# Antibody Fv mutations against a bacterial tyrosine phosphatase domain protein

The target is a bacterial tyrosine specific protein phosphatases domain-containing protein.

Target sequence: MIRIPDTRLHVGGKVDAELRHDDAWAVVNTAKTVHCEIMGWGNRPPSDHPKYVELEDGQLLSFNWVDGAAYLFDFQDRGVERFTRALDFIDRWYPTKDILINCDQGQSRSPTVALLYLAKRLGTLPDTSFAHARESFQVIYPPYAPKGIADFVSTSWNEIR

Starting Fv, numbered sequentially along each chain: VH: QVQLVQSGAEVKKPGASVKVSCKASGYNFIDLNLNWVRQATGQGLEWMGGMIIEAGWTGYAQKFQGRVTMTTNTAISTAYMELSSLRSEDTAVYYCVRLRLSIGGRGNLIFLDPWGQGTLVTVSS VL: QSVLTQPPSASGTPGQRVTISCSGSSSNIGRSGVSWYQQLPGTAPKLLIYSNNRRASGVPDRFSGSKSGTSASLAIGGLQSEDEADYYCAAVDFSGTPTWVFGGGTRLTVL

Structure prediction before any mutation:
């Protein structure tokens, strides 16, 4: 787990989320494997379930994102809405809780949400483009290695607020 | 208040190594992003490398790649910079410094604050 | 040679306004926030300005910073004898692996 300097924002993997269950933490899960574990689903999650893609329960927000091609982050044309929901959830808890954003390994999905929050809400990173924000983010989060999530966020940069 | 307190001055011969310590207080050590910057006598500032303590990540300036190693002892909130194969041109004051982010700015808001008091390393034969 | 270019010296008399320039490139000042550091004789650098124009805590408002394109400037108004120091600009260079780069420093003399 890495704490983003001068913030309450932390980025990590699955193991970090497993250790942060108490009231002091608000958690954004960005990994399908963890989402399925939360829901109690095995290898065949029910794709028609109302919480198939996302769940919010108190201080937990969970997405079923797969670290693959860009279109996977835009299921039902609601990608921008879901990223915006993640930022709004972080805003709600940021004043009083420590925030963990996790995926499986903390290298692609979860750090991209952190990058968005820093650029769009805290104003610490450039809001001119994903490419500009990523340059600065790479200095503070060297493990950053995004896949298709970067393509989606880059093309949707001005629509995510 | 965050404080960075460094080890005392060192005198070394060419070919030796030096290990400078930087003890942090008033702050959770594992949350620090620490950097090392040196200043040769009568010259400007030169970045040597940086560390993210919790993740164990280090990045070194190309000039020092292969001669510099940055490590930590988290039990005593202390970071170390070791420079090997010392030359006379390595005579400098060595600083540890914290990387910060500014809130509410207009983009790329990374800066260095606070600085340790500095450690003079003299390399002479 | 320093990556960022500063005049090696500057001077002024008490009460005057002095400006120190810092010239870089599109790979550093053009893409990075600029910070300014004051170094009094025998001491560590102290942060004055970050994010181009923001004063650090406890820095008098007679210190101000600005940035335009690939150049930055530190202005000191109402010059005082205690302002006699070395001044450095800094930025991150993004032409390769991100690297901190500094100006060569400006020695300010108060006459």

All structures and mutational effects described here come from computation, with no experimental measurement.

## The edge of CDR-H2

Trial 1 introduces heavy W57R into the starting design, the current lead, and the result is predicted to bind far worse. The tryptophan only grazes target P143, yet with arginine the complex cannot be modelled reliably. So light a contact does not explain so large a loss.

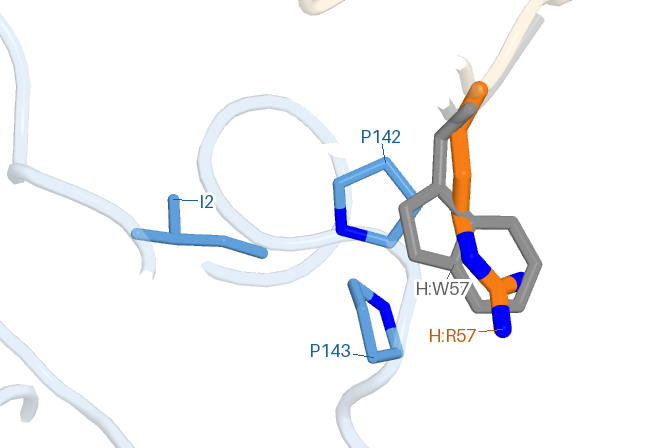
Heavy W57R near target I2, P142 and P143, with the old side chain in gray, the new one in orange and target residues in blue. The close-ups each come from a single predicted structure, whose polar contacts are dashed; only those that persist from model to model count as bonds in the text.

In trial 2, heavy W57M is predicted to impair binding severely. Methionine is uncharged and nonpolar, but again no dependable binding geometry emerges. Arginine's charge is therefore unlikely to be the whole problem, and the broad indole ring may support the shape of the loop. W57 stays.

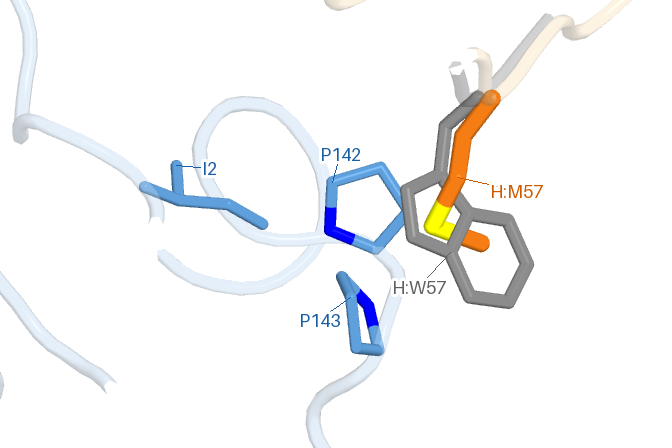
Heavy W57M with target I2, P142 and P143.

## CDR-H3 and the target's N-terminal segment

Trial 3 combines heavy L99I and L109V, and the predicted effect is negative. Heavy L99 brushes target P5, D6, V139 and I140, whereas isoleucine reaches only P5 and I140. Heavy V109 still rests against target T124 but lacks the backbone hydrogen bond that leucine makes there, while heavy Y27 gains a hydrogen bond to target R3. Both replacements are β-branched and may constrain CDR-H3, although their effects cannot be separated. Neither is kept.

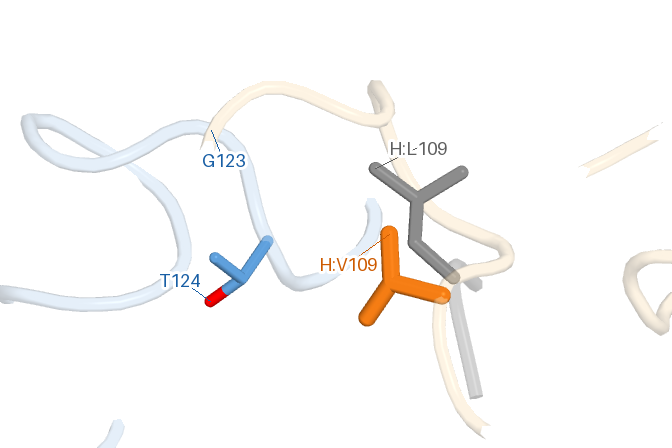
Heavy L109V beside target G123 and T124.

With heavy L99F alone, trial 4 is predicted to bind worse. Phenylalanine turns glancing contacts with target P5, V139 and I140 into firm packing, and the bond from heavy Y27 to target R3 appears again. These gains do not account for the outcome. The ring may fit only at some cost to the surrounding loop, and leucine is retained.

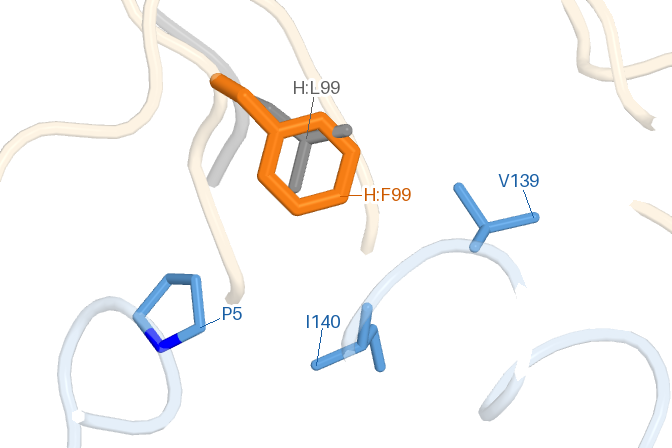
Heavy L99F among target P5, V139 and I140.

Trial 5 makes heavy E54Q in CDR-H2, which is predicted to improve binding. Glutamate simply lies against target M1, while glutamine keeps that contact and hydrogen-bonds to the M1 backbone. An amide can donate a hydrogen bond where a carboxylate cannot, and probably sits more easily beside a nonpolar residue. Heavy G107 also gains a backbone bond with target L125. The bond from heavy Y27 to target R3 is present too, but its appearance in trials 3 and 4 makes it an unlikely explanation. This variant becomes the current lead.

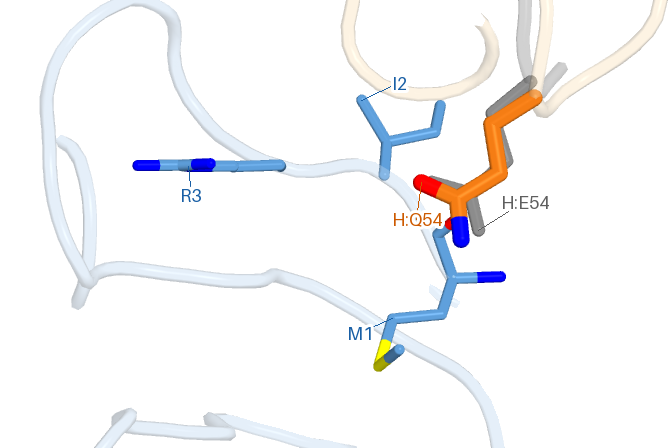
Heavy E54Q next to target M1, I2 and R3.

Trial 6 pairs heavy L99V with G104L, and the predicted effect is strongly negative. Leucine 99 packs against target P5 in the current lead, but the shorter valine scarcely reaches it. Heavy position 104 loses its backbone hydrogen bond with target L122, and the loss extends to the backbone bonds of heavy G107 with target L125 and heavy L109 with target T124. Heavy R100 also stops packing against target D6, while light V92 gains contact with target V139. The pattern suggests a displaced CDR-H3, for which either mutation could be responsible. Both are dropped.

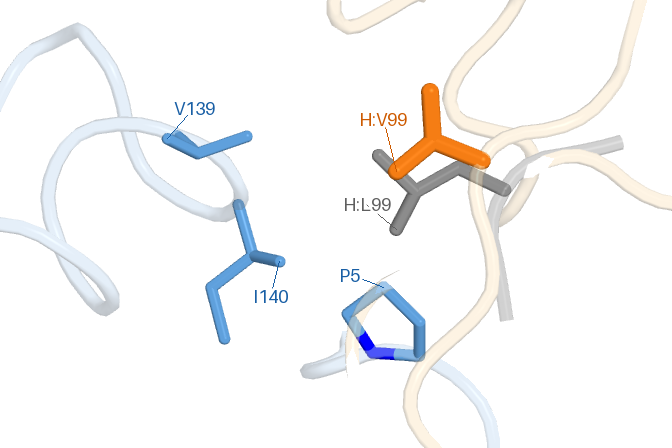
Heavy L99V with target P5, V139 and I140.

Heavy Y27K, in trial 7, leaves predicted binding essentially unchanged. The tyrosine in CDR-H1 hydrogen-bonds to target R3, whereas lysine finds no lasting partner, and heavy N108 picks up contact with target P126. The tyrosine's bond thus seems to contribute little, unless the new contact offsets its loss. The current lead keeps Y27.

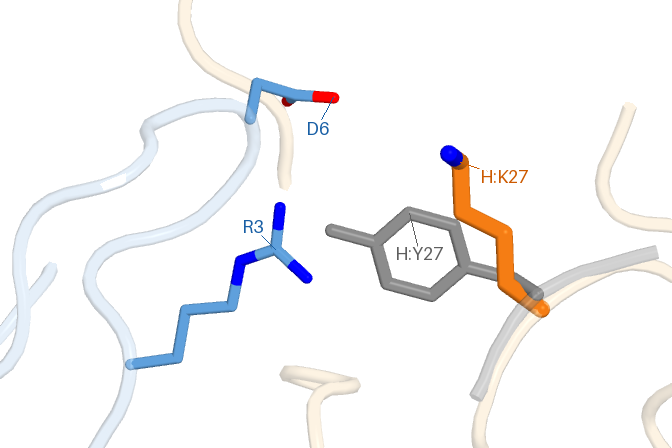
Heavy Y27K near target R3 and D6.

Trial 8 tests heavy L99Y, which is predicted to bind much worse. Leucine's packing against target P5 gives way to a complex with no trustworthy geometry. Together with trial 4, this suggests that aromatic bulk is poorly accommodated, and that a hydroxyl adds a further penalty in these nonpolar surroundings. L99 remains.

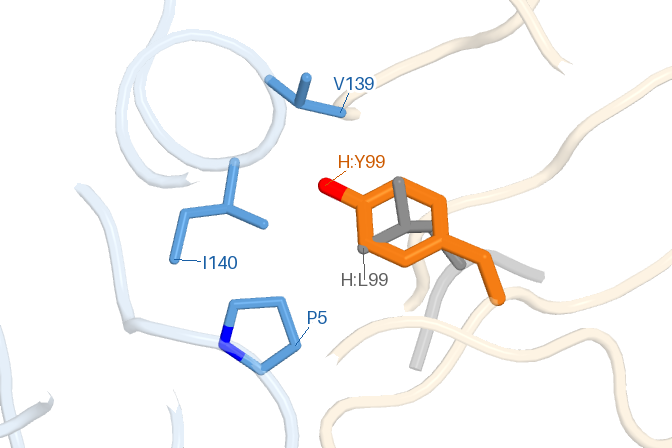
Heavy L99Y among target P5, V139 and I140.

## The heavy-chain loops along target L122–P126 and I140

For heavy G107V in trial 9, the predicted effect is large and negative. The glycine forms main-chain hydrogen bonds with target G123 and L125, while valine makes only faint contact with G123 and T124. Heavy L109 also loses its backbone bond with target T124, and a new bond from heavy R106 to the backbone of target K120 does not compensate. Glycine probably permits a turn or a close approach that a branched side chain obstructs, and it is retained.

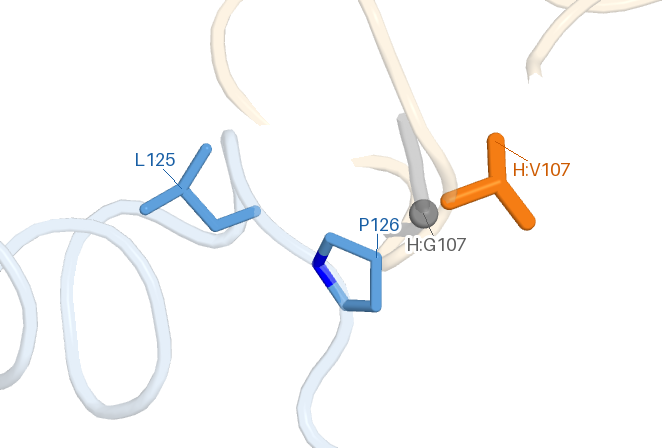
Heavy G107V beside target L125 and P126.

Trial 10 changes CDR-H1 with heavy D31E and N33Y, and the variant is predicted to bind better. Glutamate preserves the packing and salt bridge that aspartate makes with target R3. Asparagine only skims target V139 and I140, whereas tyrosine packs against P5 and I140 and hydrogen-bonds to the I140 backbone. Contact with target I2 passes from heavy I52 to Q54, heavy G107 loses its bond with target L125, and heavy I110 loses contact with target S136. The tyrosine offers a plausible explanation, with a ring for nonpolar surface and a hydroxyl for the backbone, but neither mutation is tested alone. Both enter the current lead.

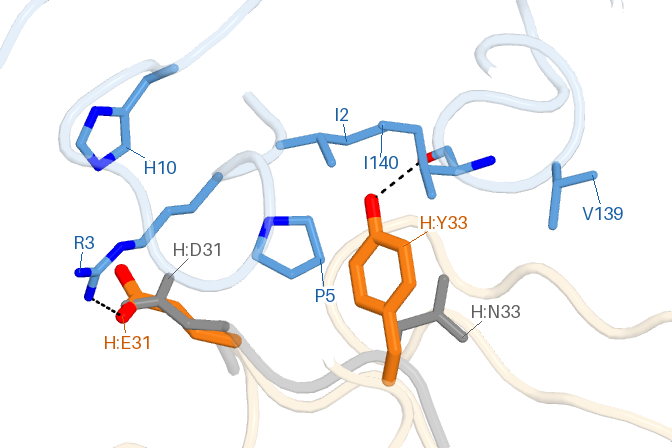
Heavy N33Y and D31E with target I2, R3, P5, H10, V139 and I140.

In trial 11, heavy L109G is predicted to improve binding. In the current lead, this leucine lies against target T124 without the backbone hydrogen bond seen earlier. Glycine gives up the packing and restores that bond, and neighbouring heavy I110 regains contact with target S136. Main-chain pairing appears to matter more here than side-chain bulk, consistent with the missing bond in the valine variant of trial 3. The mutation is carried forward.

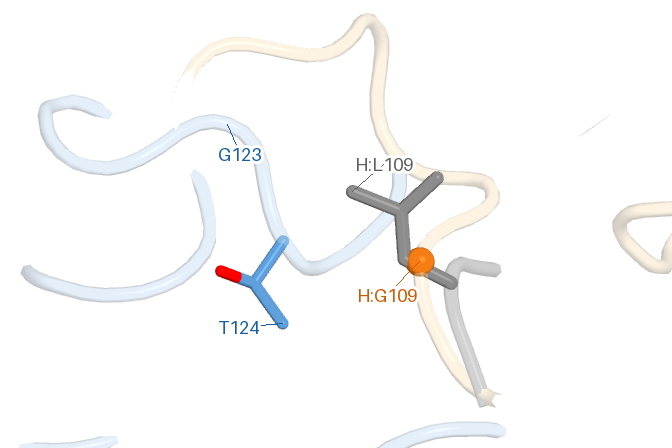
Heavy L109G beside target G123 and T124.

Trial 12, with heavy R100Y and G104E, is predicted to bind worse than the current lead. Tyrosine still packs against target D6 but cannot replace arginine's salt bridge. Glutamate, like leucine in trial 6, lacks the backbone bond of heavy G104 with target L122. Heavy I103 gains packing against target T124, but heavy S102 loses its backbone bond to that residue and heavy L101 loses contact with target I140. Either the lost charge pair or the altered loop could be the cause, and neither mutation is adopted.

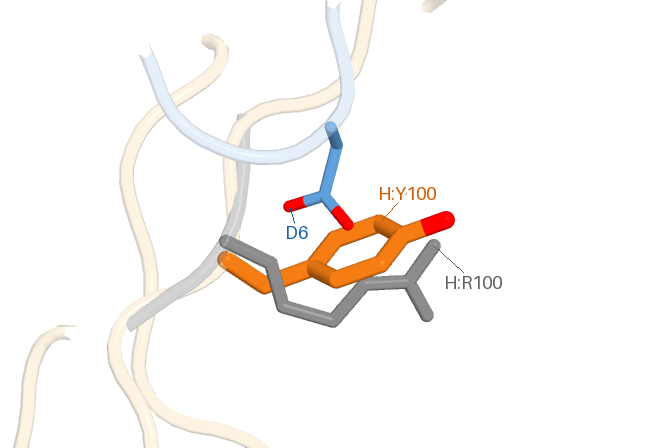
Heavy R100Y facing target D6.

Heavy L99S and R100Q together, in trial 13, are predicted to impair binding greatly. Serine loses leucine's light contacts with target P5 and V139, and neutral glutamine only brushes target D6, with no salt bridge. Heavy Y33 also lets go of target I2, and heavy Q54 of target M1. New contacts from heavy Y27 to target D6 and heavy I52 to target I140 do not make up the difference. The interface seems to shift as a whole, though the share of each mutation is unresolved. The current lead stands.

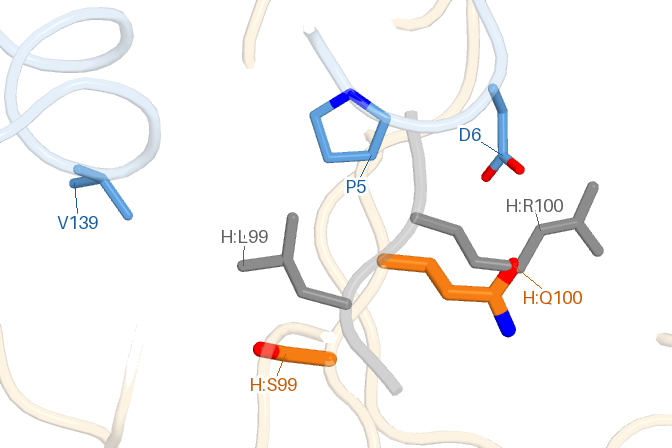
Heavy R100Q and L99S with target P5, D6 and V139.

## CDR-L3 and the target helix

Trial 14 introduces light F94L, and the predicted effect is about neutral. Phenylalanine covers target E135, S136 and V139, while leucine keeps only E135, and light P98 gains contact with target Q138. This part of the helix apparently tolerates a smaller nonpolar side chain. F94 is kept.

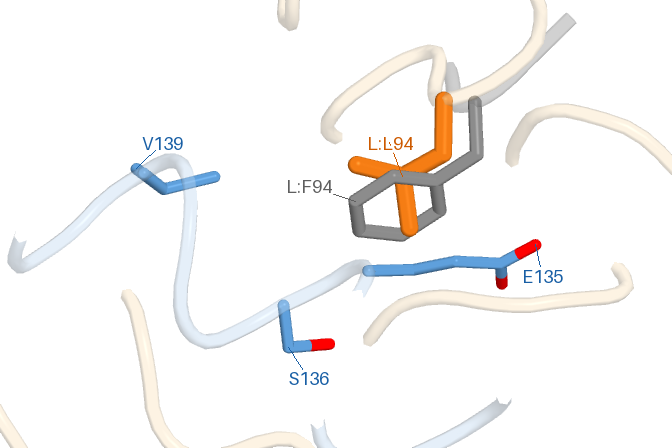
Light F94L against target E135, S136 and V139.

## The whole interface

The best design overall comes from trial 11 and carries heavy D31E, N33Y, E54Q and L109G. It is predicted to bind far better than the starting Fv, and its interface is modelled with confidence.

Final Fv: VH: QVQLVQSGAEVKKPGASVKVSCKASGYNFIELYLNWVRQATGQGLEWMGGMIIQAGWTGYAQKFQGRVTMTTNTAISTAYMELSSLRSEDTAVYYCVRLRLSIGGRGNGIFLDPWGQGTLVTVSS VL: QSVLTQPPSASGTPGQRVTISCSGSSSNIGRSGVSWYQQLPGTAPKLLIYSNNRRASGVPDRFSGSKSGTSASLAIGGLQSEDEADYYCAAVDFSGTPTWVFGGGTRLTVL

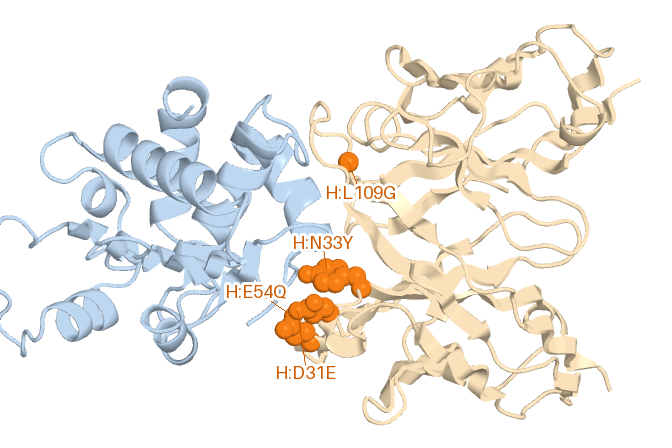
The final complex, with the target in pale blue, the Fv in pale orange and side chains that differ from the start as orange spheres.

At the target's N-terminal segment, the predictions favor complementary charges and backbone recognition. An acidic residue at heavy 31 meets target R3, heavy R98 and R100 pair with target D6, and neutral heavy Q54 bonds to the backbone of target M1 and R3. The nonpolar surface formed by target I2, P5, V139 and I140 suits heavy Y33, L101 and I110. Along the target helix, light R31 pairs with E135, and light 94 accepts phenylalanine or leucine.

Against target L122–T124, the predictions favor main-chain hydrogen bonds from glycines at heavy 104, 107 and 109. They disfavor valine at heavy 107, aromatic residues at heavy 99, and arginine or methionine in place of heavy W57, which lies against target P142 in the final model. Replacing heavy G104 or R100, or putting isoleucine, valine or serine at heavy 99, also looks best avoided, although that evidence comes only from paired mutations.